The target was the FAD-dependent sensor of blue light from Sphingomonas.

Target sequence: MHRLIYISKSLIGTDRSDLDAIVKTSAVRNACAGITGVLWFDKNNFAQVLEGDRAAIIETMDRINADERHTDIEIICDREIKQPMFGNWSMTLPRETPEGIEATAFLIGFAQNEQSASARKLYEIAIVADDLG

Starting minibinder: MKRRSFKKIVKLIKRFIKLSKDKDLVRYLRGSVDLAEFGNEKALIAAVKYLERIRDKSDLPELIDEIVSVLKND

Backbone model:
Amino acid sequence: MHRLIYISKSLIGTDRSDLDAIVKTSAVRNACAGITGVLWFDKNNFAQVLEGDRAAIIETMDRINADERHTDIEIICDREIKQPMFGNWSMTLPRETPEGIEATAFLIGFAQNEQSASARKLYEIAIVADDLG
Amino acid sequence: MKRRSFKKIVKLIKRFIKLSKDKDLVRYLRGSVDLAEFGNEKALIAAVKYLERIRDKSDLPELIDEIVSVLKND
Repeated sequence: MHRLIYISKSLIGTDRSDLDAIVKTSAVRNACAGITGVLWFDKNNFAQVLEGDRAAIIETMDRINADERHTDIEIICDREIKQPMFGNWSMTLPRETPEGIEATAFLIGFAQNEQSASARKLYEIAIVADDLG
Repeated sequence: MKRRSFKKIVKLIKRFIKLSKDKDLVRYLRGSVDLAEFGNEKALIAAVKYLERIRDKSDLPELIDEIVSVLKND
């Protein structure tokens, strides 16, 4: 079991329909790949957590890296885990489900424990995305 | 949630954070408190319910019972 966290700069507008389309497509693809995850969007940036089999995450990151809806991808966490934290859904936005609230809480706590510029940006994305929710 | 219950749950969860050896749980709980203090009270309620779900596998079940009791008596 593997966990990957990244941030990126958004190239989509602030239209909610564009965001909803991304989540819907990701949910279908992740369900097929056995991946669970949460996507945060603060109108300028994305942050995402992915959990699943290492090979499946690598294939999914190939698609994410090629996606023209964002740029400047920074990997913040890429490690093996024993049990998933976000194990009940293929993709969701925060605050729409109890699991989304749990995901945002974890991300904030993870970012608070880190001392990098990328972790500070992750914290700010998570807080802004939660407030927009 | 009543302000008194909110403050008591936060205090007890901070004590849990200090005592727990589960790093992912600590990260989750720390973030839950932060969200709640920024105004998302639902994060605190979710944290209490999460602790209740994992009570039997926890090293601190009596502290979990105390936390859950505060929410139930709210």

All structures and binding outcomes here were predicted computationally, not measured.

The first variant changed binder glycine 31 to tyrosine in helix 2 and alanine 43 to tryptophan in helix 3. Gly31 had grazed target Ala105, Ile108, Gly109 and Gln112, and Ala43 had grazed target Ile101. For predicted binding, the pair was strongly detrimental. No reliable complex emerged, suggesting that one or both rings lacked room. The starting design remained the template, the best design so far.

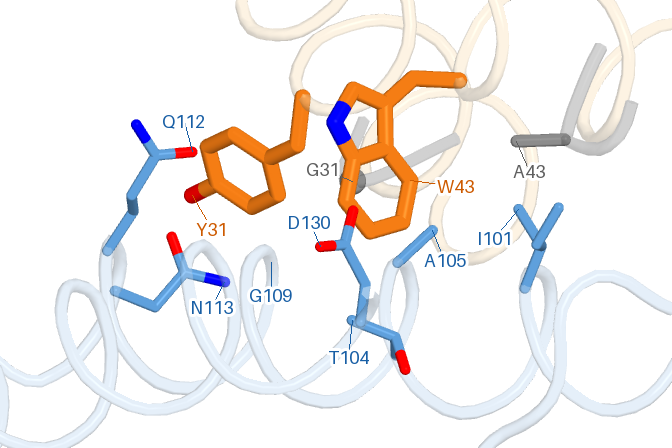
Gly31 to tyrosine and Ala43 to tryptophan near target Ile101, Ala105 and Gly109, with old side chains gray, new ones orange and target residues blue. Only one of the repeated predictions is pictured each time, with dashes for its possible hydrogen bonds; the text goes by what most predictions agree on, which may be fewer bonds.

Binder arginine 27 to aspartate altered a helix 2 residue that lay against target Phe106, Gly109 and Phe110, close to Arg79. The substitution greatly enhanced predicted affinity. Aspartate kept the packing and probably helped by removing repulsion between the two arginines. Binder Arg30 also engaged target Gly109 and Gln112, while binder Asn40 lost its hydrogen bond to target Asp130. This variant became the template.

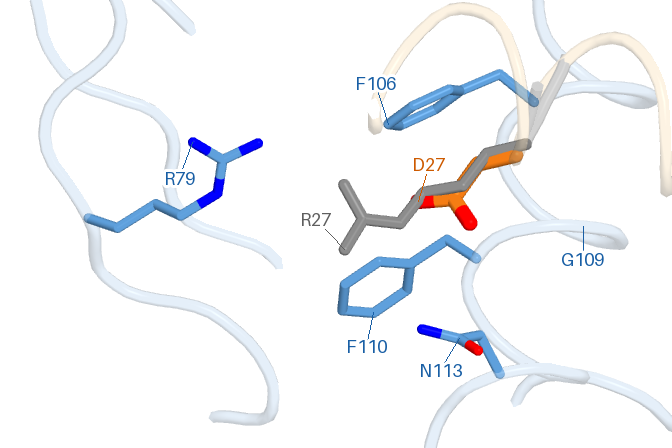
Arg27 to aspartate, beside target Arg79, Phe106 and Phe110.

Binder arginine 30 to threonine, one turn along, replaced a residue that touched target Gly109, Gln112 and Asn113 and hydrogen-bonded to the Gly109 backbone. Computed affinity improved over the template. Threonine still met target Gly109 and Gln112, and both it and binder Asp27 now hydrogen-bonded to target Asn113. A short polar side chain apparently suited this spot, and Thr30 was carried forward.

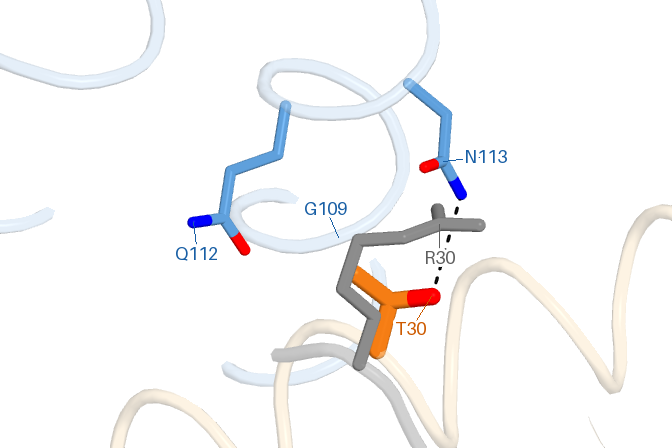
Arg30 to threonine, with target Gly109, Gln112 and Asn113.

In helix 2, binder aspartate 24 to leucine changed a residue that formed salt bridges with target Arg3 and Arg79 and rested on Met85 and Phe106. The variant looked like a worse binder than the template in the predictions. Leucine kept only the Phe106 contact, with seemingly nothing to compensate for the lost charge pairs.

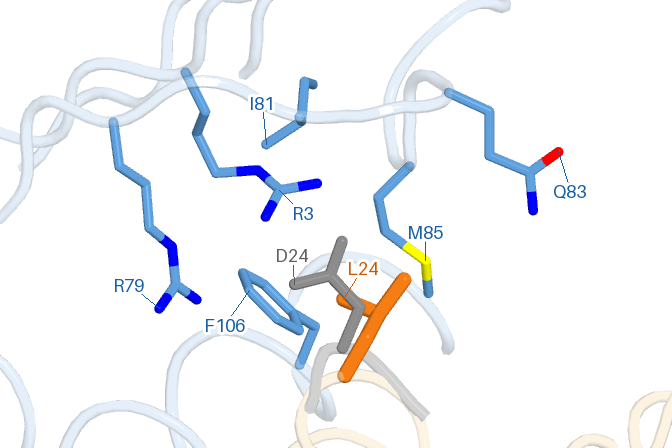
Asp24 to leucine, near target Arg3, Arg79 and Phe106.

Binder tyrosine 50 to glutamine, in helix 3, replaced a ring that brushed target Met85 and Glu102. The variant showed essentially unchanged predicted binding and was not retained. Glutamine only skimmed target Glu102, which lost its salt bridge to binder Arg53, so that bridge probably contributed little.

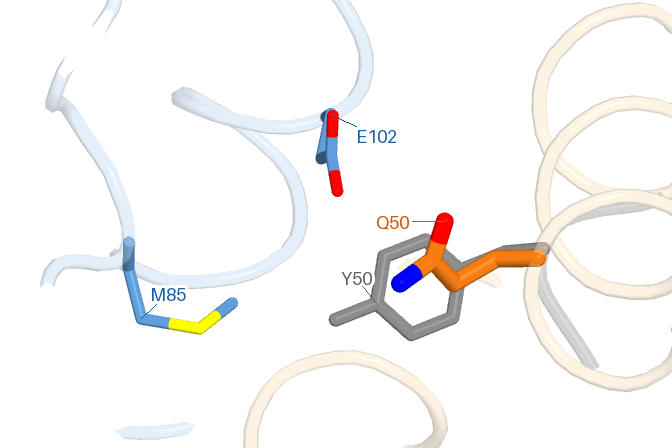
Tyr50 to glutamine, beside target Met85 and Glu102.

Binder glycine 31 to phenylalanine revisited the position facing target Ala105, Ile108, Gly109 and Gln112. As far as modelled binding went, it was severely detrimental. The binder could not be placed with confidence, plausibly because the two helices approached too closely here to admit a ring.

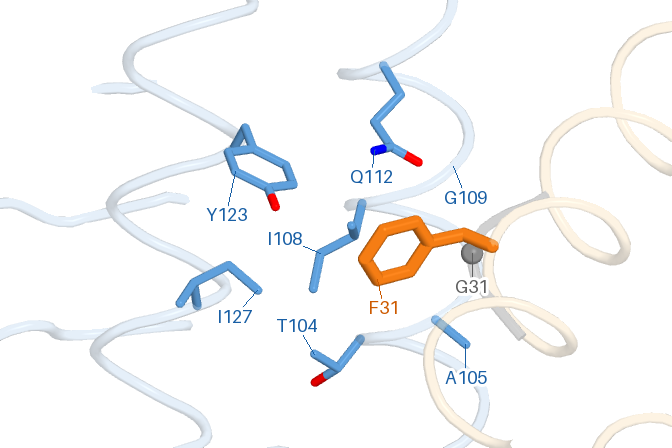
Gly31 to phenylalanine, opposite target Ala105, Ile108 and Gly109.

The next variant combined binder aspartate 24 to proline with serine 32 to glycine, both in helix 2. Asp24 had paired with target Arg3 and Arg79, while Ser32 lightly touched target Ala105. The substitutions sharply reduced predicted affinity. Proline merely grazed target Phe106, and glycine stayed near Ala105. Besides the loss of salt bridges, either new residue could have destabilized the helix.

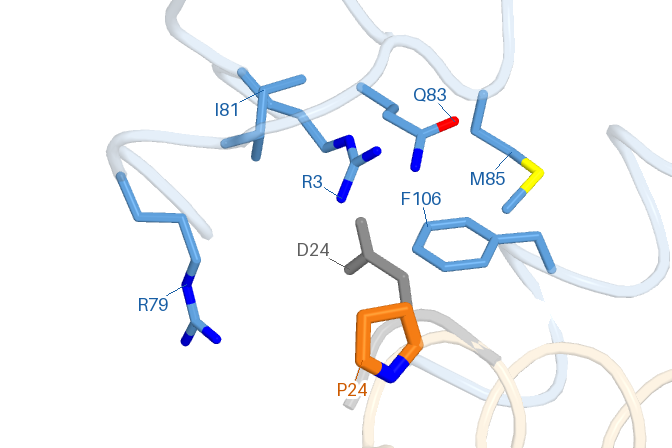
Asp24 to proline, with target Arg3, Arg79 and Phe106.

Binder threonine 30 to asparagine came with leucine 35 to glutamine, also in helix 2. Thr30 had contacted target Gly109, Gln112 and Asn113, and Leu35 had covered target Ala105 and Ile108. Predicted affinity diminished versus the template. Asparagine found no lasting partner, while glutamine kept the packing and hydrogen-bonded to the target's Ala105 backbone. Binder Asp34 lost its hydrogen bond to target Tyr123. The lost contacts or the cost of burying a polar amide could have been responsible.

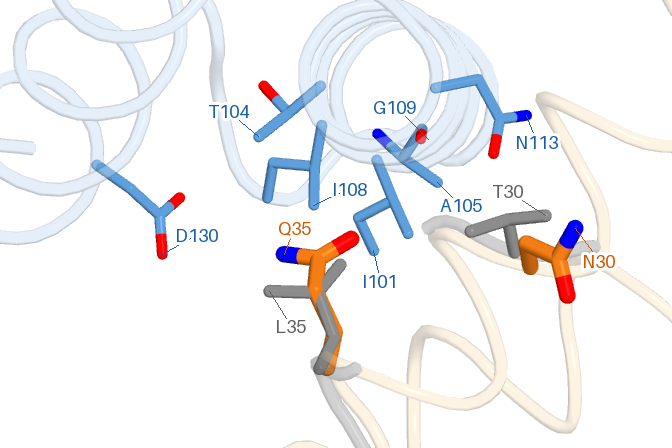
Thr30 to asparagine and Leu35 to glutamine, along target Ala105, Ile108 and Asn113.

Binder aspartate 24 to valine again replaced the partner of target Arg3 and Arg79. As modelled, the variant looked like a weaker binder than the template. Valine touched only target Phe106, and added packing by binder Asp34 and Leu35 apparently could not offset the missing salt bridges.

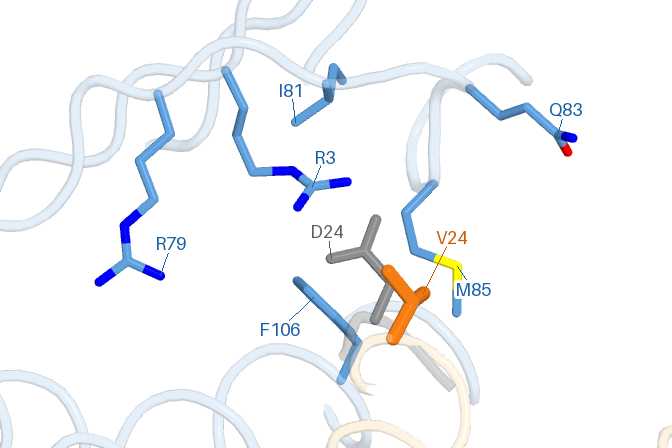
Asp24 to valine, near target Arg3, Arg79 and Phe106.

Binder valine 26 to methionine was paired with aspartate 27 to glycine in helix 2. Val26 had brushed target Asn113, while Asp27 hydrogen-bonded to it and lay on target Phe106, Gly109 and Phe110. The variant showed far poorer predicted binding. Methionine made no stable contact, glycine made only faint ones, and binder Thr30 lost its partners. This patch had probably loosened, though neither substitution was tested alone.

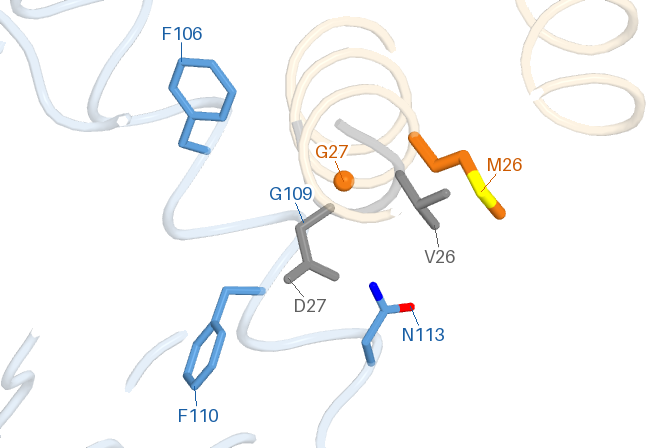
Val26 to methionine and Asp27 to glycine, by target Phe106, Phe110 and Asn113.

Binder aspartate 34 to lysine, in helix 2, accompanied tyrosine 50 to arginine. Asp34 had touched target Ile108 and hydrogen-bonded to Gln112 and Tyr123, while Tyr50 grazed target Met85 and Glu102. For computed binding the pair was neutral, and the template stood. Lysine kept only the Ile108 contact, and arginine formed a salt bridge with target Glu102, so gains and losses may have balanced.

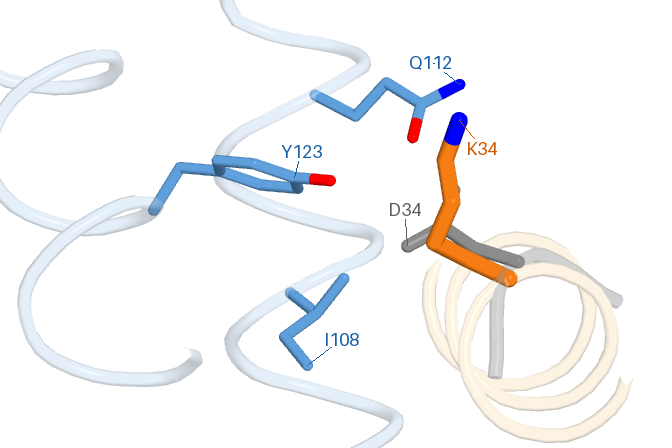
Asp34 to lysine, with target Ile108, Gln112 and Tyr123.

Binder glycine 31 to glutamine put a flexible polar side chain where glycine had skimmed target Ala105, Ile108, Gly109 and Gln112. The substitution greatly reduced predicted affinity. As with the aromatic residues, no dependable binding arrangement appeared, pointing to size as the likely problem.

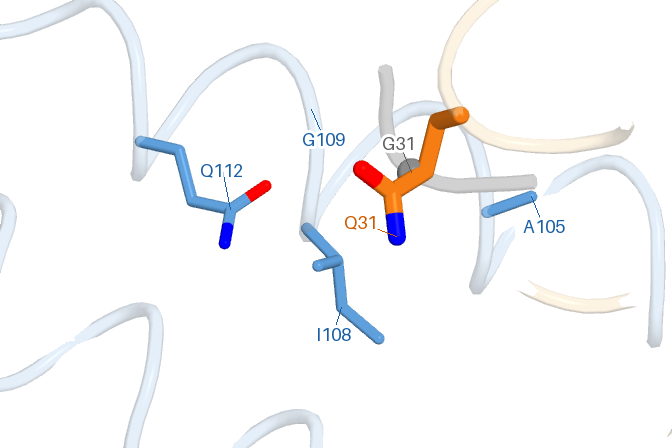
Gly31 to glutamine, facing target Ala105, Ile108, Gly109 and Gln112.

Binder aspartate 24 to tyrosine and aspartate 27 to tyrosine were made together. The first aspartate had bridged target Arg3 and Arg79, and the second had met target Phe106, Gly109, Phe110 and Asn113. Predicted affinity stayed near that of the template, which was kept. Binder Tyr24 lay against target Met85 and Phe106 and hydrogen-bonded to Glu102, while binder Tyr27 preserved its position's partners. The rings' contacts may have compensated for the lost salt bridges and for binder Thr30's lost bond to target Asn113.

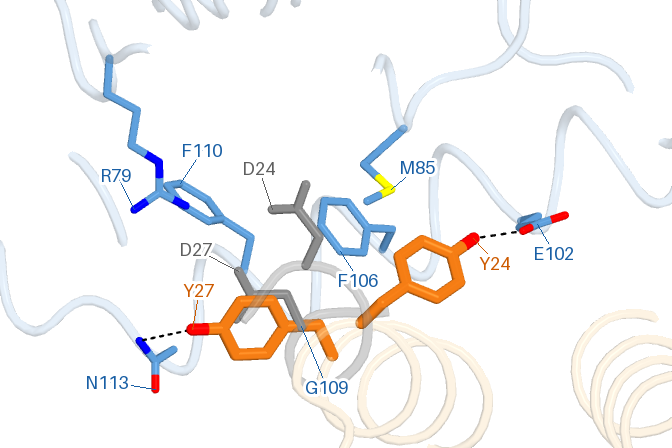
Asp24 and Asp27 to tyrosine, among target Met85, Glu102, Phe106 and Asn113.

Binder phenylalanine 38 to arginine in helix 2 and alanine 46 to leucine in helix 3 changed residues with no persistent target contact in the template. This variant looked like a better binder in the predictions. Arginine hydrogen-bonded to target Tyr123 and leaned on Ile127, while leucine settled against target Pro98, Ile101 and Glu102. Binder Leu35 and Lys42 also gained packing. The broader interface probably helped, though neither substitution could be credited alone, and both entered the template.

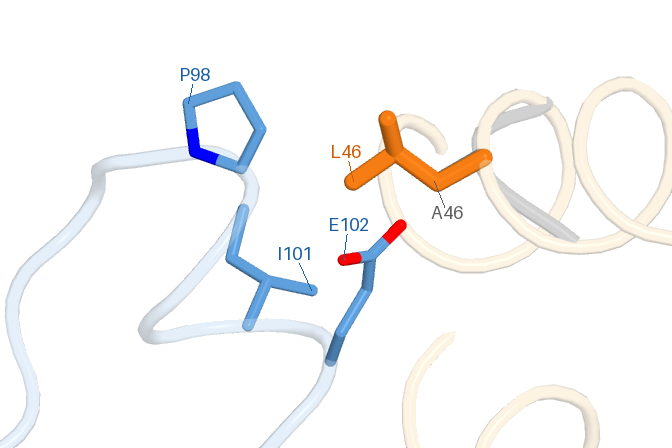
Ala46 to leucine, beside target Pro98, Ile101 and Glu102.

Binder aspartate 34 to tyrosine was combined with asparagine 40 to tyrosine in the loop after helix 2. Asp34 had engaged target Ile108, Gln112 and Tyr123, and Asn40 had brushed target Ile101. As far as predicted binding went, the pair was detrimental. Binder Tyr34 contacted target Ile108, Tyr123 and Ile127, and binder Tyr40 hydrogen-bonded to target Asp130. However, binder Arg38 lost both its partners, perhaps displaced by a new ring.

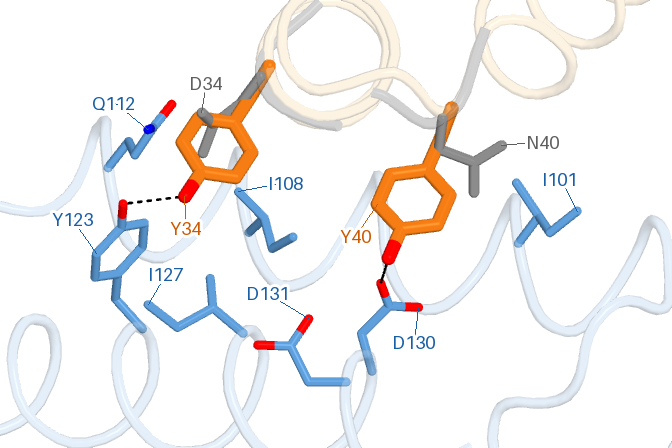
Asp34 and Asn40 to tyrosine, near target Tyr123, Ile127 and Asp130.

Binder aspartate 34 to lysine was then made alone, replacing the hydrogen-bond partner of target Gln112 and Tyr123. The substitution was neutral for predicted affinity and was not kept. Lysine retained the contacts with target Ile108 and Tyr123, while binder Arg38 traded its hydrogen bond for a salt bridge with target Asp131. Negative charge thus seemed dispensable here.

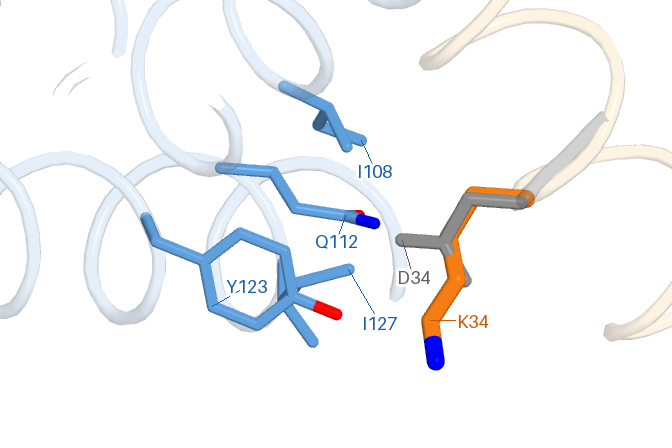
Asp34 to lysine, beside target Ile108, Gln112, Tyr123 and Ile127.

Binder arginine 38 to lysine altered the residue that hydrogen-bonded to target Tyr123 and rested on Ile127. Computed affinity held at about the template's level, and arginine stayed. Lysine reproduced both contacts, suggesting that either long, basic side chain could serve.

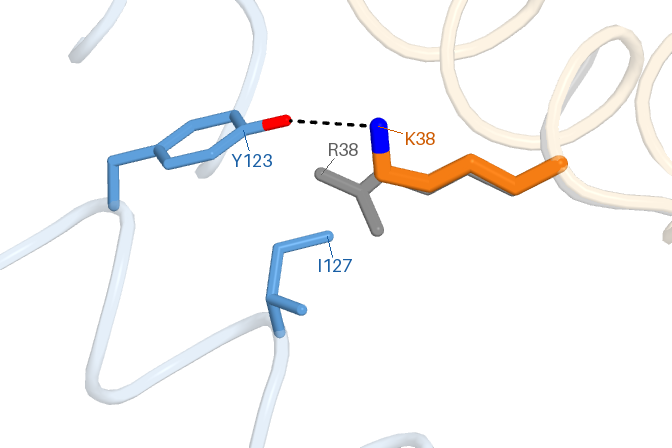
Arg38 to lysine, with target Tyr123 and Ile127.

The best design overall carried arginine 27 to aspartate, arginine 30 to threonine, phenylalanine 38 to arginine and alanine 46 to leucine. It was predicted to bind far better than the start, through a confidently modelled interface.

Final sequence: MKRRSFKKIVKLIKRFIKLSKDKDLVDYLTGSVDLAERGNEKALILAVKYLERIRDKSDLPELIDEIVSVLKND

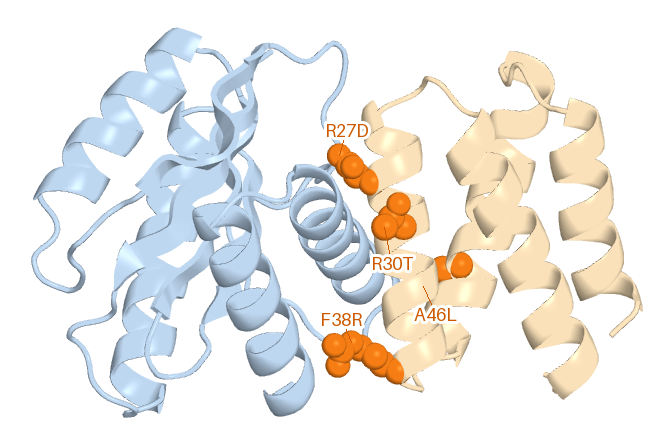
The final complex, with the target pale blue, the binder pale orange and side chains differing from the start as orange spheres.

Overall, the predictions favored a binder whose helix 2 lay close along the target helix bearing Ala105 to Asn113. They preferred glycine at binder position 31, where every variant with a larger residue fared far worse. At binder position 24, aspartate suited target Arg3 and Arg79 better than leucine or valine, though tyrosine was tolerated alongside binder Tyr27. Position 27 favored a side chain that packed and hydrogen-bonded without positive charge, and position 30 favored threonine's short polar group.

Farther along, the best predicted binder used hydrophobic Leu35 and Leu46 for packing, with arginine or lysine at position 38 reaching target Tyr123 and Ile127. Binder position 34 accepted either charge, and position 50 was permissive. The predictions argued against bulk at 31, arginine at 27, uncompensated loss of the salt bridges at 24, paired tyrosines at 34 and 40, and combinations introducing proline or more glycine into helix 2.